How does a small protein cover a greasy patch while accommodating the charges scattered around it? That is the problem posed by this site on an XRE family transcriptional regulator from Chitinophaga, where leucines and phenylalanines lie among lysines and acidic side chains.

The target sequence, possibly one domain of the protein, is: MNIGKAIQTLRTKKNITQKELAEKIGITQTGLSYIETGVKHPSENSLEKIANALGSSVAFIKLASLDLDKDVPQDKRAEFDELFPDFVATMQRLLIN

The starting binder, a helical miniprotein of 83 residues, is: SEEEEIEFLKDLLDILEWLESIENADILAAKLMLVTVILGDDEIWEEFKKVYRKRYKMSEEELKRKLNEIIRKAKEKIREILQ

Backbone model:
């Protein structure tokens, strides 16, 4: 899972700056940068604040953190891609819109 | 590590519980596909593939019911591992 990247992707797609999100959840911009780059793992409390500030949920952010390249078993990847060839594009529309 | 694997499985449980709240069957199917393939349980994955390949032959209500049954089974498998 890459929870920091999921947060960064969602924040950026909503046109919210790191500074704005950090202020909204009561941490420093540097602290948020450490979370988004994976230097620091967010606490459950911080993750709840981040999710609320982004109009999302912790469960959604956890889903968005799943990595097709790292988390999908290698022996199942080809069949996954066959079943859902447009998966990445479709999930981007479904997760944001 | 075992602790990292335990936390990953707990995160999958949280996702699966949240998926039960999704009303749109097509959105549910897309999100559940990712979770079931990543879970790595062959029985769950085979059952998901059967349902997904036949999704256009079902009403949305029937599709939703079958997907929720897969969620229930997946949660059971994870809980057995975590006990």
């Amino acid at each position: 899972m890459n929870i920091g990247k999921a947060i960064q992707t969602l924040r950026t797609k909503k046109n919210i700056t790191q500074k704005e999100l950090a202020e909204k959840i009561g941490i420093t911009q540097t602290g948020l940068s450490y979370i988004e780059t994976g230097v620091k793992h967010p606490s459950e409390n911080s993750l709840e604040k981040i999710a609320n500030a982004l109009g999302s949920s912790v469960a959604f952010i956890k889903l968005a953190s799943l990595d097709l390249d790292k988390d999908v078993p290698q022996d199942k990847r080809a069949e996954f891609d066959e079943l859902f060839p447009d998966f990445v594009a479709t999930m981007q529309r479904l997760l944001i819109n | 590590s075992e602790e990292e694997e335990i936390e990953f499985l707990k995160d999958l449980l949280d996702i699966l519980e949240w998926l039960e709240s999704i009303e749109n069957a097509d959105i549910l199917a897309a999100k559940l596909m990712l979770v079931t393939v990543i879970l790595g349980d062959d029985e769950i994955w085979e059952e998901f593939k059967k349902v997904y390949r036949k999704r256009y032959k079902m009403s949305e209500e029937e599709l939703k019911r079958k997907l929720n049954e897969i969620i229930r089974k997946a949660k059971e498998k994870i809980r057995e591992i975590l006990q």

All structures and binding effects here are computed, not measured. Each round alters the working design, the best so far. Swapped residues belong to the binder and the residues they touch to the target; other binder residues are marked as such.

Q: Leu12 touches Leu66, and Val37 touches Val72, Lys76 and Phe80. How does Leu12 to His with Val37 to Ile look for binding?

A: Poor; predicted binding deteriorates sharply. Ile37 keeps the same partners, but His12 only grazes Leu66, and binder Phe8 loses that contact. A polar ring probably suits this leucine badly, though neither swap is tested alone.

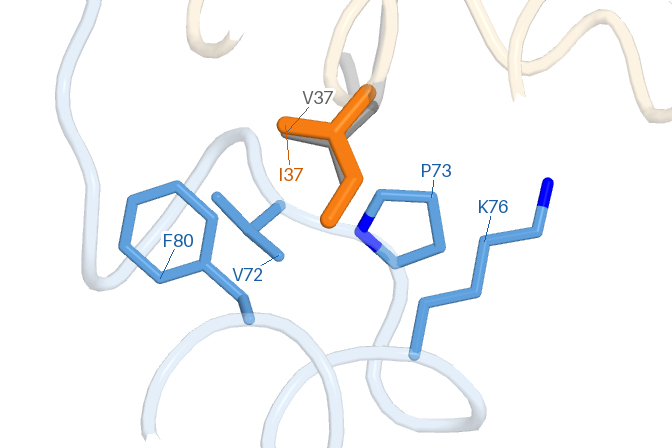
Val37 to Ile beside Val72, Pro73, Lys76 and Phe80, with the old side chain gray, the new one orange and target residues blue. Only one of the repeated predictions is pictured each time, with dashes for its possible hydrogen bonds; the text follows the consensus of the predictions, so the two can differ.

Q: Lys31 lies against Leu63 and Met91. Does the Lys31 to Asn variant bind less or more avidly than the working design?

A: About equally avidly, by prediction, so it is not kept. Asn31 retains only Leu63, suggesting that the Met91 contact is dispensable.

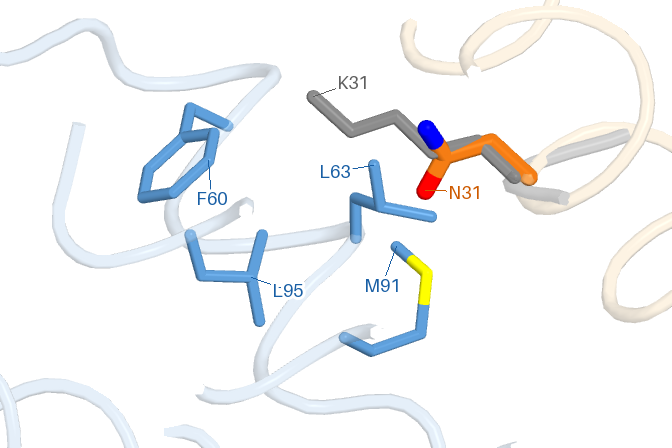
Lys31 to Asn near target Leu63 and Met91.

Q: Ile15 rests on Lys62 and Leu63. How is the thermodynamic favourability of binding affected by Ile15 to Leu?

A: It drops steeply in the model. Leu15 adds Ala59, but binder Phe8 and Leu12 both lose Leu66. The different branching may unseat the first helix.

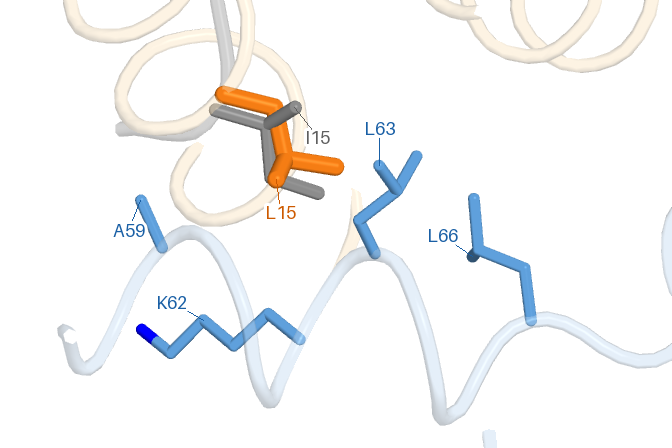
Ile15 to Leu among target Ala59, Lys62, Leu63 and Leu66.

Q: Lys31, in the second helix, still meets Leu63 and Met91. How does Lys31 to Ala look?

A: Promising: predicted binding improves, and the swap is kept. Ala31 touches only Leu63. Since asparagine brings no gain, this greasy spot seems to prefer something both small and nonpolar.

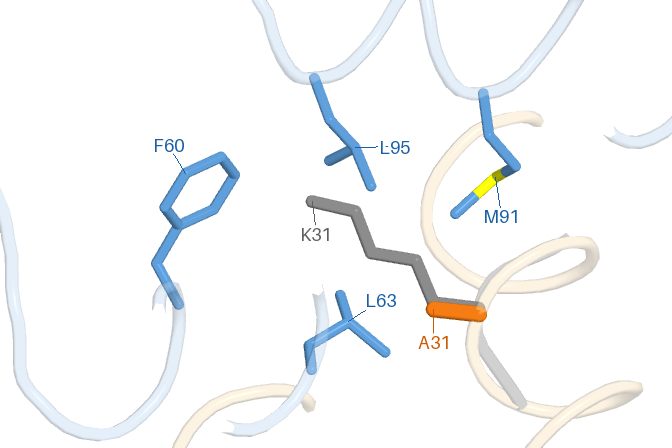
Lys31 to Ala near target Leu63 and Met91.

Q: Phe8 touches Met1, Leu66 and Asp71, while Met33 covers Phe80, Leu83 and Phe84. With Phe8 to Lys and Met33 to Ala, is binding less or more avid?

A: Computed binding is about equal, and the working design stands. Lys8 trades packing for a salt bridge to Asp71. Ala33 keeps only Phe84, while binder Ala30 gains Phe87 and binder Phe48 gains Phe84. Gains and losses may cancel.

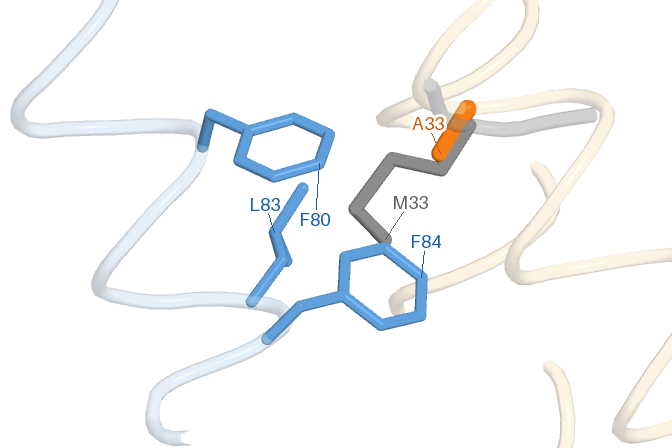
Met33 to Ala beside target Phe80, Leu83 and Phe84.

Q: Asp11 touches Met1 and forms a salt bridge with Lys62, and Met33 covers Phe80, Leu83 and Phe84. How do Asp11 to Asn and Met33 to Gly affect the favourability of binding?

A: It is predicted to rise, and both are kept. Asn11 holds Met1 and hydrogen-bonds to Lys62. Gly33 scarcely reaches the target, but binder Trp18, Ala30 and Phe48 gain Leu94, Phe87 and Phe84 respectively. Removing bulk may let the helices settle closer, though the credit cannot be divided.

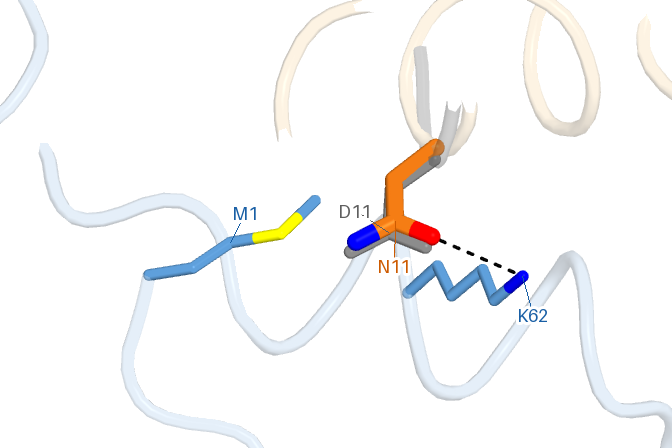
Asp11 to Asn beside target Met1 and Lys62.

Q: Ile15 now touches Lys62, Leu63 and Leu66. How does Ile15 to Thr look for binding?

A: Poor; modelled binding deteriorates greatly. Thr15 holds only Leu63. Threonine branches like isoleucine but is probably too short and polar to span both leucines.

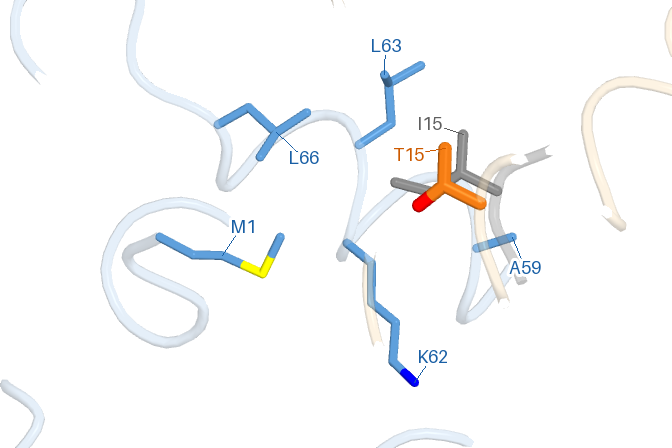
Ile15 to Thr among target Lys62, Leu63 and Leu66.

Q: Leu12 touches Leu66, and Asp42 pairs with Lys76. Does a variant with Leu12 to Lys and Asp42 to Glu bind less or more avidly?

A: Less avidly, in the prediction. Glu42 preserves the salt bridge, but Lys12 finds no lasting partner and binder Ile15 loses Leu66. Uncovering that leucine is the likelier cost.

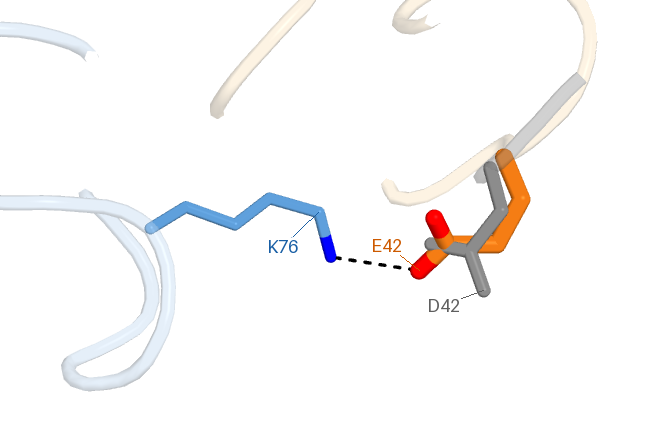
Asp42 to Glu beside target Lys76.

Q: Phe8 touches Met1, Leu66 and Asp71; Ala29 grazes Phe84; Phe48 rests on Phe84; Lys49 meets Leu83 and pairs with Glu79. How does favourability respond to Phe8 to Met, Ala29 to Arg, Phe48 to Trp and Lys49 to Tyr?

A: It goes down in the model. Met8 keeps the same partners, Arg29 has no stable one, and Trp48 adds Leu83. Tyr49 retains only Leu83, and binder Arg53 also loses its bridge to Glu79. Leaving that charge unpaired may contribute.

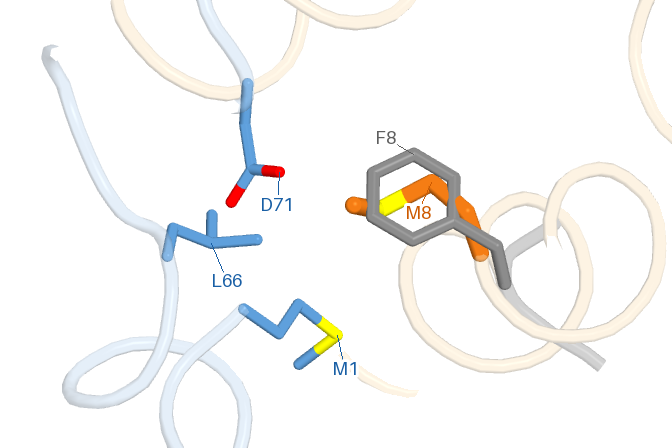
Phe8 to Met beside target Met1, Leu66 and Asp71.

Q: Val37 sits against Val72, Lys76 and Phe80. How does Val37 to Ala look?

A: Unremarkable, with predicted binding about unchanged, so valine stays. Ala37 merely brushes those residues and Pro73, suggesting that close packing here adds little.

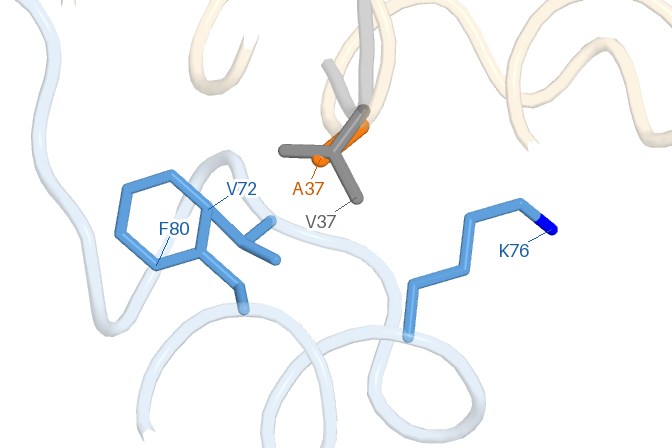
Val37 to Ala beside target Val72, Lys76 and Phe80.

Q: Asp14 pairs with Lys62 near the like-charged target Glu44, and Ile38 touches Leu66, Asp71 and Val72. With Asp14 to Met and Ile38 to Leu, is binding less or more avid?

A: Less avid, as computed. Met14 exchanges the salt bridge for packing against Val58, Ala59 and Lys62. Leu38 keeps the same partners, but binder Phe8 and Leu12 lose Leu66. Either loss could be responsible.

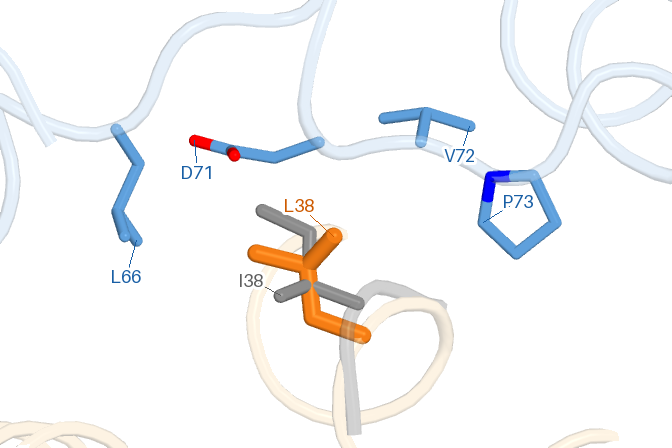
Ile38 to Leu among target Leu66, Asp71 and Val72.

Q: Trp18 covers Ala59, Phe60, Leu63 and Leu94; Ile22, in a loop, grazes Leu94; Ile38 touches Leu66, Asp71 and Val72; Tyr52 touches Leu83 and Phe84. How is favourability affected by Trp18 to Met, Ile22 to Trp, Ile38 to Thr and Tyr52 to Arg?

A: It is predicted to go up, and all four are kept. Met18 gives up Leu94, while Trp22 spreads over Phe60, Leu63 and Leu94. Thr38 loses Leu66. Arg52 keeps both partners and hydrogen-bonds to the Leu83 backbone. Fuller hydrophobic cover and the new bond plausibly help, but no swap is isolated.

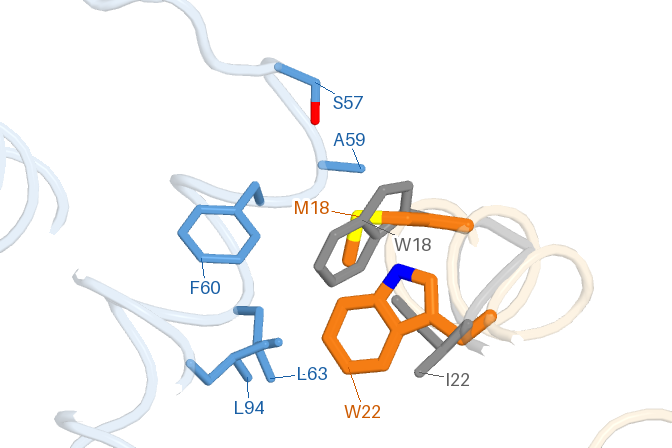
Trp18 to Met and Ile22 to Trp near target Ala59, Phe60, Leu63 and Leu94.

Q: Val35 brushes Leu66, and Phe48 rests on Phe84. How does Val35 to Ala with Phe48 to Gln look?

A: Poor; predicted binding deteriorates severely. No reliable bound arrangement emerges, so contacts cannot explain it. Both swaps remove hydrophobic bulk that may support the binder's own fold.

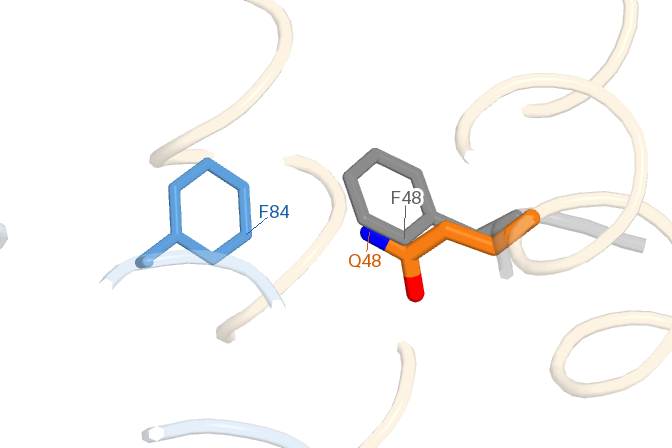
Phe48 to Gln near target Phe84, with the variant laid onto the working design's pose.

Q: Phe8 touches Met1, Leu66 and Asp71. With Phe8 to Met alone, is binding less or more avid?

A: About equally avid in the model, and phenylalanine stays. Met8 reaches the same partners, which suggests that the earlier setback involving it stems from the accompanying swaps.

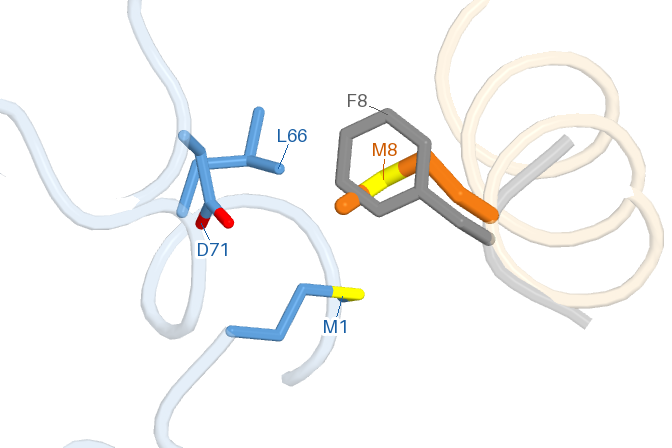
Phe8 to Met among target Met1, Leu66 and Asp71.

Q: Asn11 touches Met1 and hydrogen-bonds to Lys62. How does Asn11 to Tyr affect the favourability of binding?

A: It is predicted to fall. Tyr11 touches both residues but hydrogen-bonds to Ser65 instead. A compact partner for the lysine appears preferable.

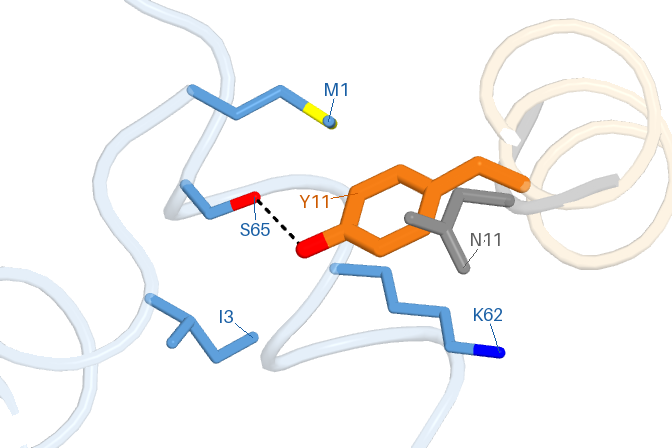
Asn11 to Tyr near target Met1, Lys62 and Ser65.

Q: Phe8 touches Met1, Leu66 and Asp71; Asn11 meets Met1 and Lys62; Leu34 touches Leu66, Phe80 and Phe87; Thr38 meets Asp71 and Val72. How do Phe8 to His, Asn11 to Trp, Leu34 to Phe and Thr38 to Met look together?

A: Poor; computed binding is far weaker. His8 keeps only Met1, and Trp11 adds Ile3 but loses the hydrogen bond. Phe34 adds Asp67, Leu68, Asp71 and Val72, while Met38 trades Val72 for Leu66. Binder Leu12, Trp22 and Trp45 all lose contacts, so the added bulk may wedge the surfaces apart.

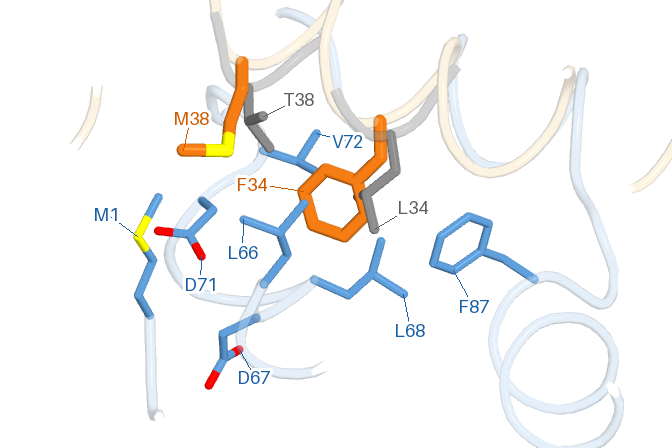
Leu34 to Phe and Thr38 to Met near target Leu66, Asp71, Val72 and Phe87.

Q: Met18 touches Ala59, Phe60 and Leu63, and Trp22 covers Phe60, Leu63 and Leu94. Does a variant with Met18 to Trp and Trp22 to Asp bind less or more avidly?

A: Less avidly, by prediction. Trp18 misses Leu63, and Asp22 makes no persistent contact. A carboxylate is probably a poor replacement for a ring on this oily patch.

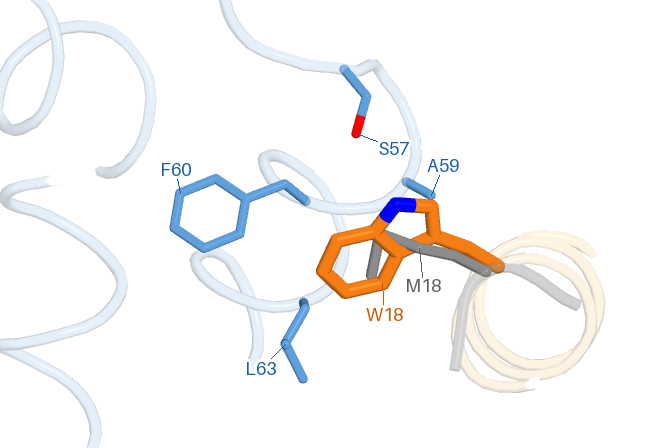
Met18 to Trp beside target Ala59, Phe60 and Leu63.

Q: Ile15 touches Lys62, Leu63 and Leu66; Ala31 meets Leu63; Gly33 grazes Phe80 and Phe84; Thr38 meets Asp71 and Val72. How is favourability affected by Ile15 to Tyr, Ala31 to Pro, Gly33 to Lys and Thr38 to Ile?

A: It plunges in the model, leaving no trustworthy complex to inspect. Proline may break the second helix, and tyrosine and lysine may crowd the interface.

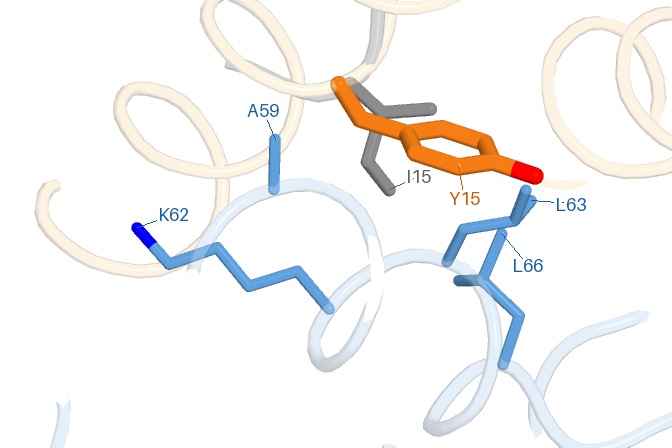
Ile15 to Tyr near target Lys62, Leu63 and Leu66, with the variant laid onto the working design's pose.

Q: Met18 touches Ala59, Phe60 and Leu63, while Trp45, in the third helix, covers Lys76, Phe80 and Leu83. How does Met18 to Phe with Trp45 to Lys look?

A: Poor; predicted binding deteriorates sharply. Phe18 keeps the same partners, while Lys45 abandons the ring's contacts for a salt bridge to Glu79. Binder Phe8 and Leu12 lose Leu66 as well. The bridge seemingly cannot repay the lost packing, though Phe18 may share the blame.

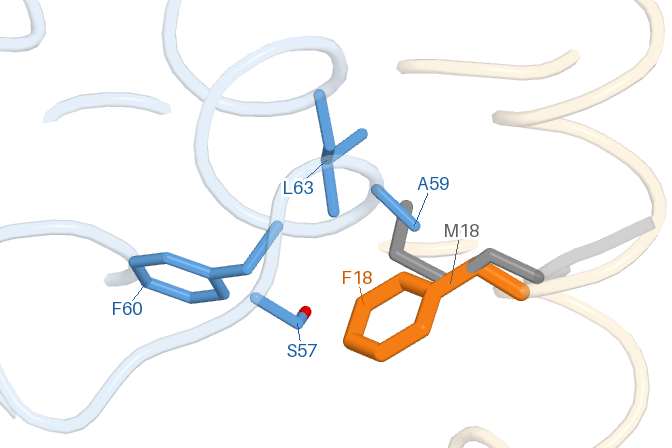
Met18 to Phe beside target Ala59, Phe60 and Leu63.

The best design overall carries Asn11, Met18, Trp22, Ala31, Gly33, Thr38 and Arg52. It is predicted to bind far better than the start, with a confidently modelled interface.

Its sequence is: SEEEEIEFLKNLLDILEMLESWENADILAAALGLVTVTLGDDEIWEEFKKVRRKRYKMSEEELKRKLNEIIRKAKEKIREILQ

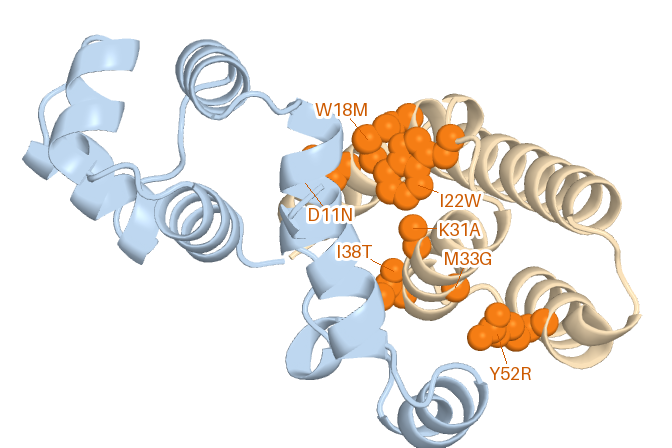
The final complex, with the target pale blue, the binder pale orange and side chains that differ from the start as orange spheres.

The predictions favor closely fitted hydrophobic cover. Binder Ile15 is the clearest case, as neither leucine nor threonine substitutes for it. It surrounds target Leu66 together with binder Leu12, Leu34 and either Phe or Met at position 8. Evidence from combined swaps also supports binder Trp22 over target Phe60, Leu63 and Leu94, and binder Trp45 and Phe48 against target Phe80, Leu83 and Phe84. In the binder's second helix, small residues are favored at 31 and probably 33, while 37 tolerates trimming.

Around this core, the favored design offers polar partners: binder Asn11 and Asp14 for target Lys62, binder Asp42 for target Lys76, binder Lys49 and Arg53 for target Glu79, and binder Arg52 for the target's Leu83 backbone. The predictions discourage polar replacements at binder positions 12, 15, 22, 45 and 48, large rings at 11, and bulk that gains local contacts at the expense of neighbouring ones.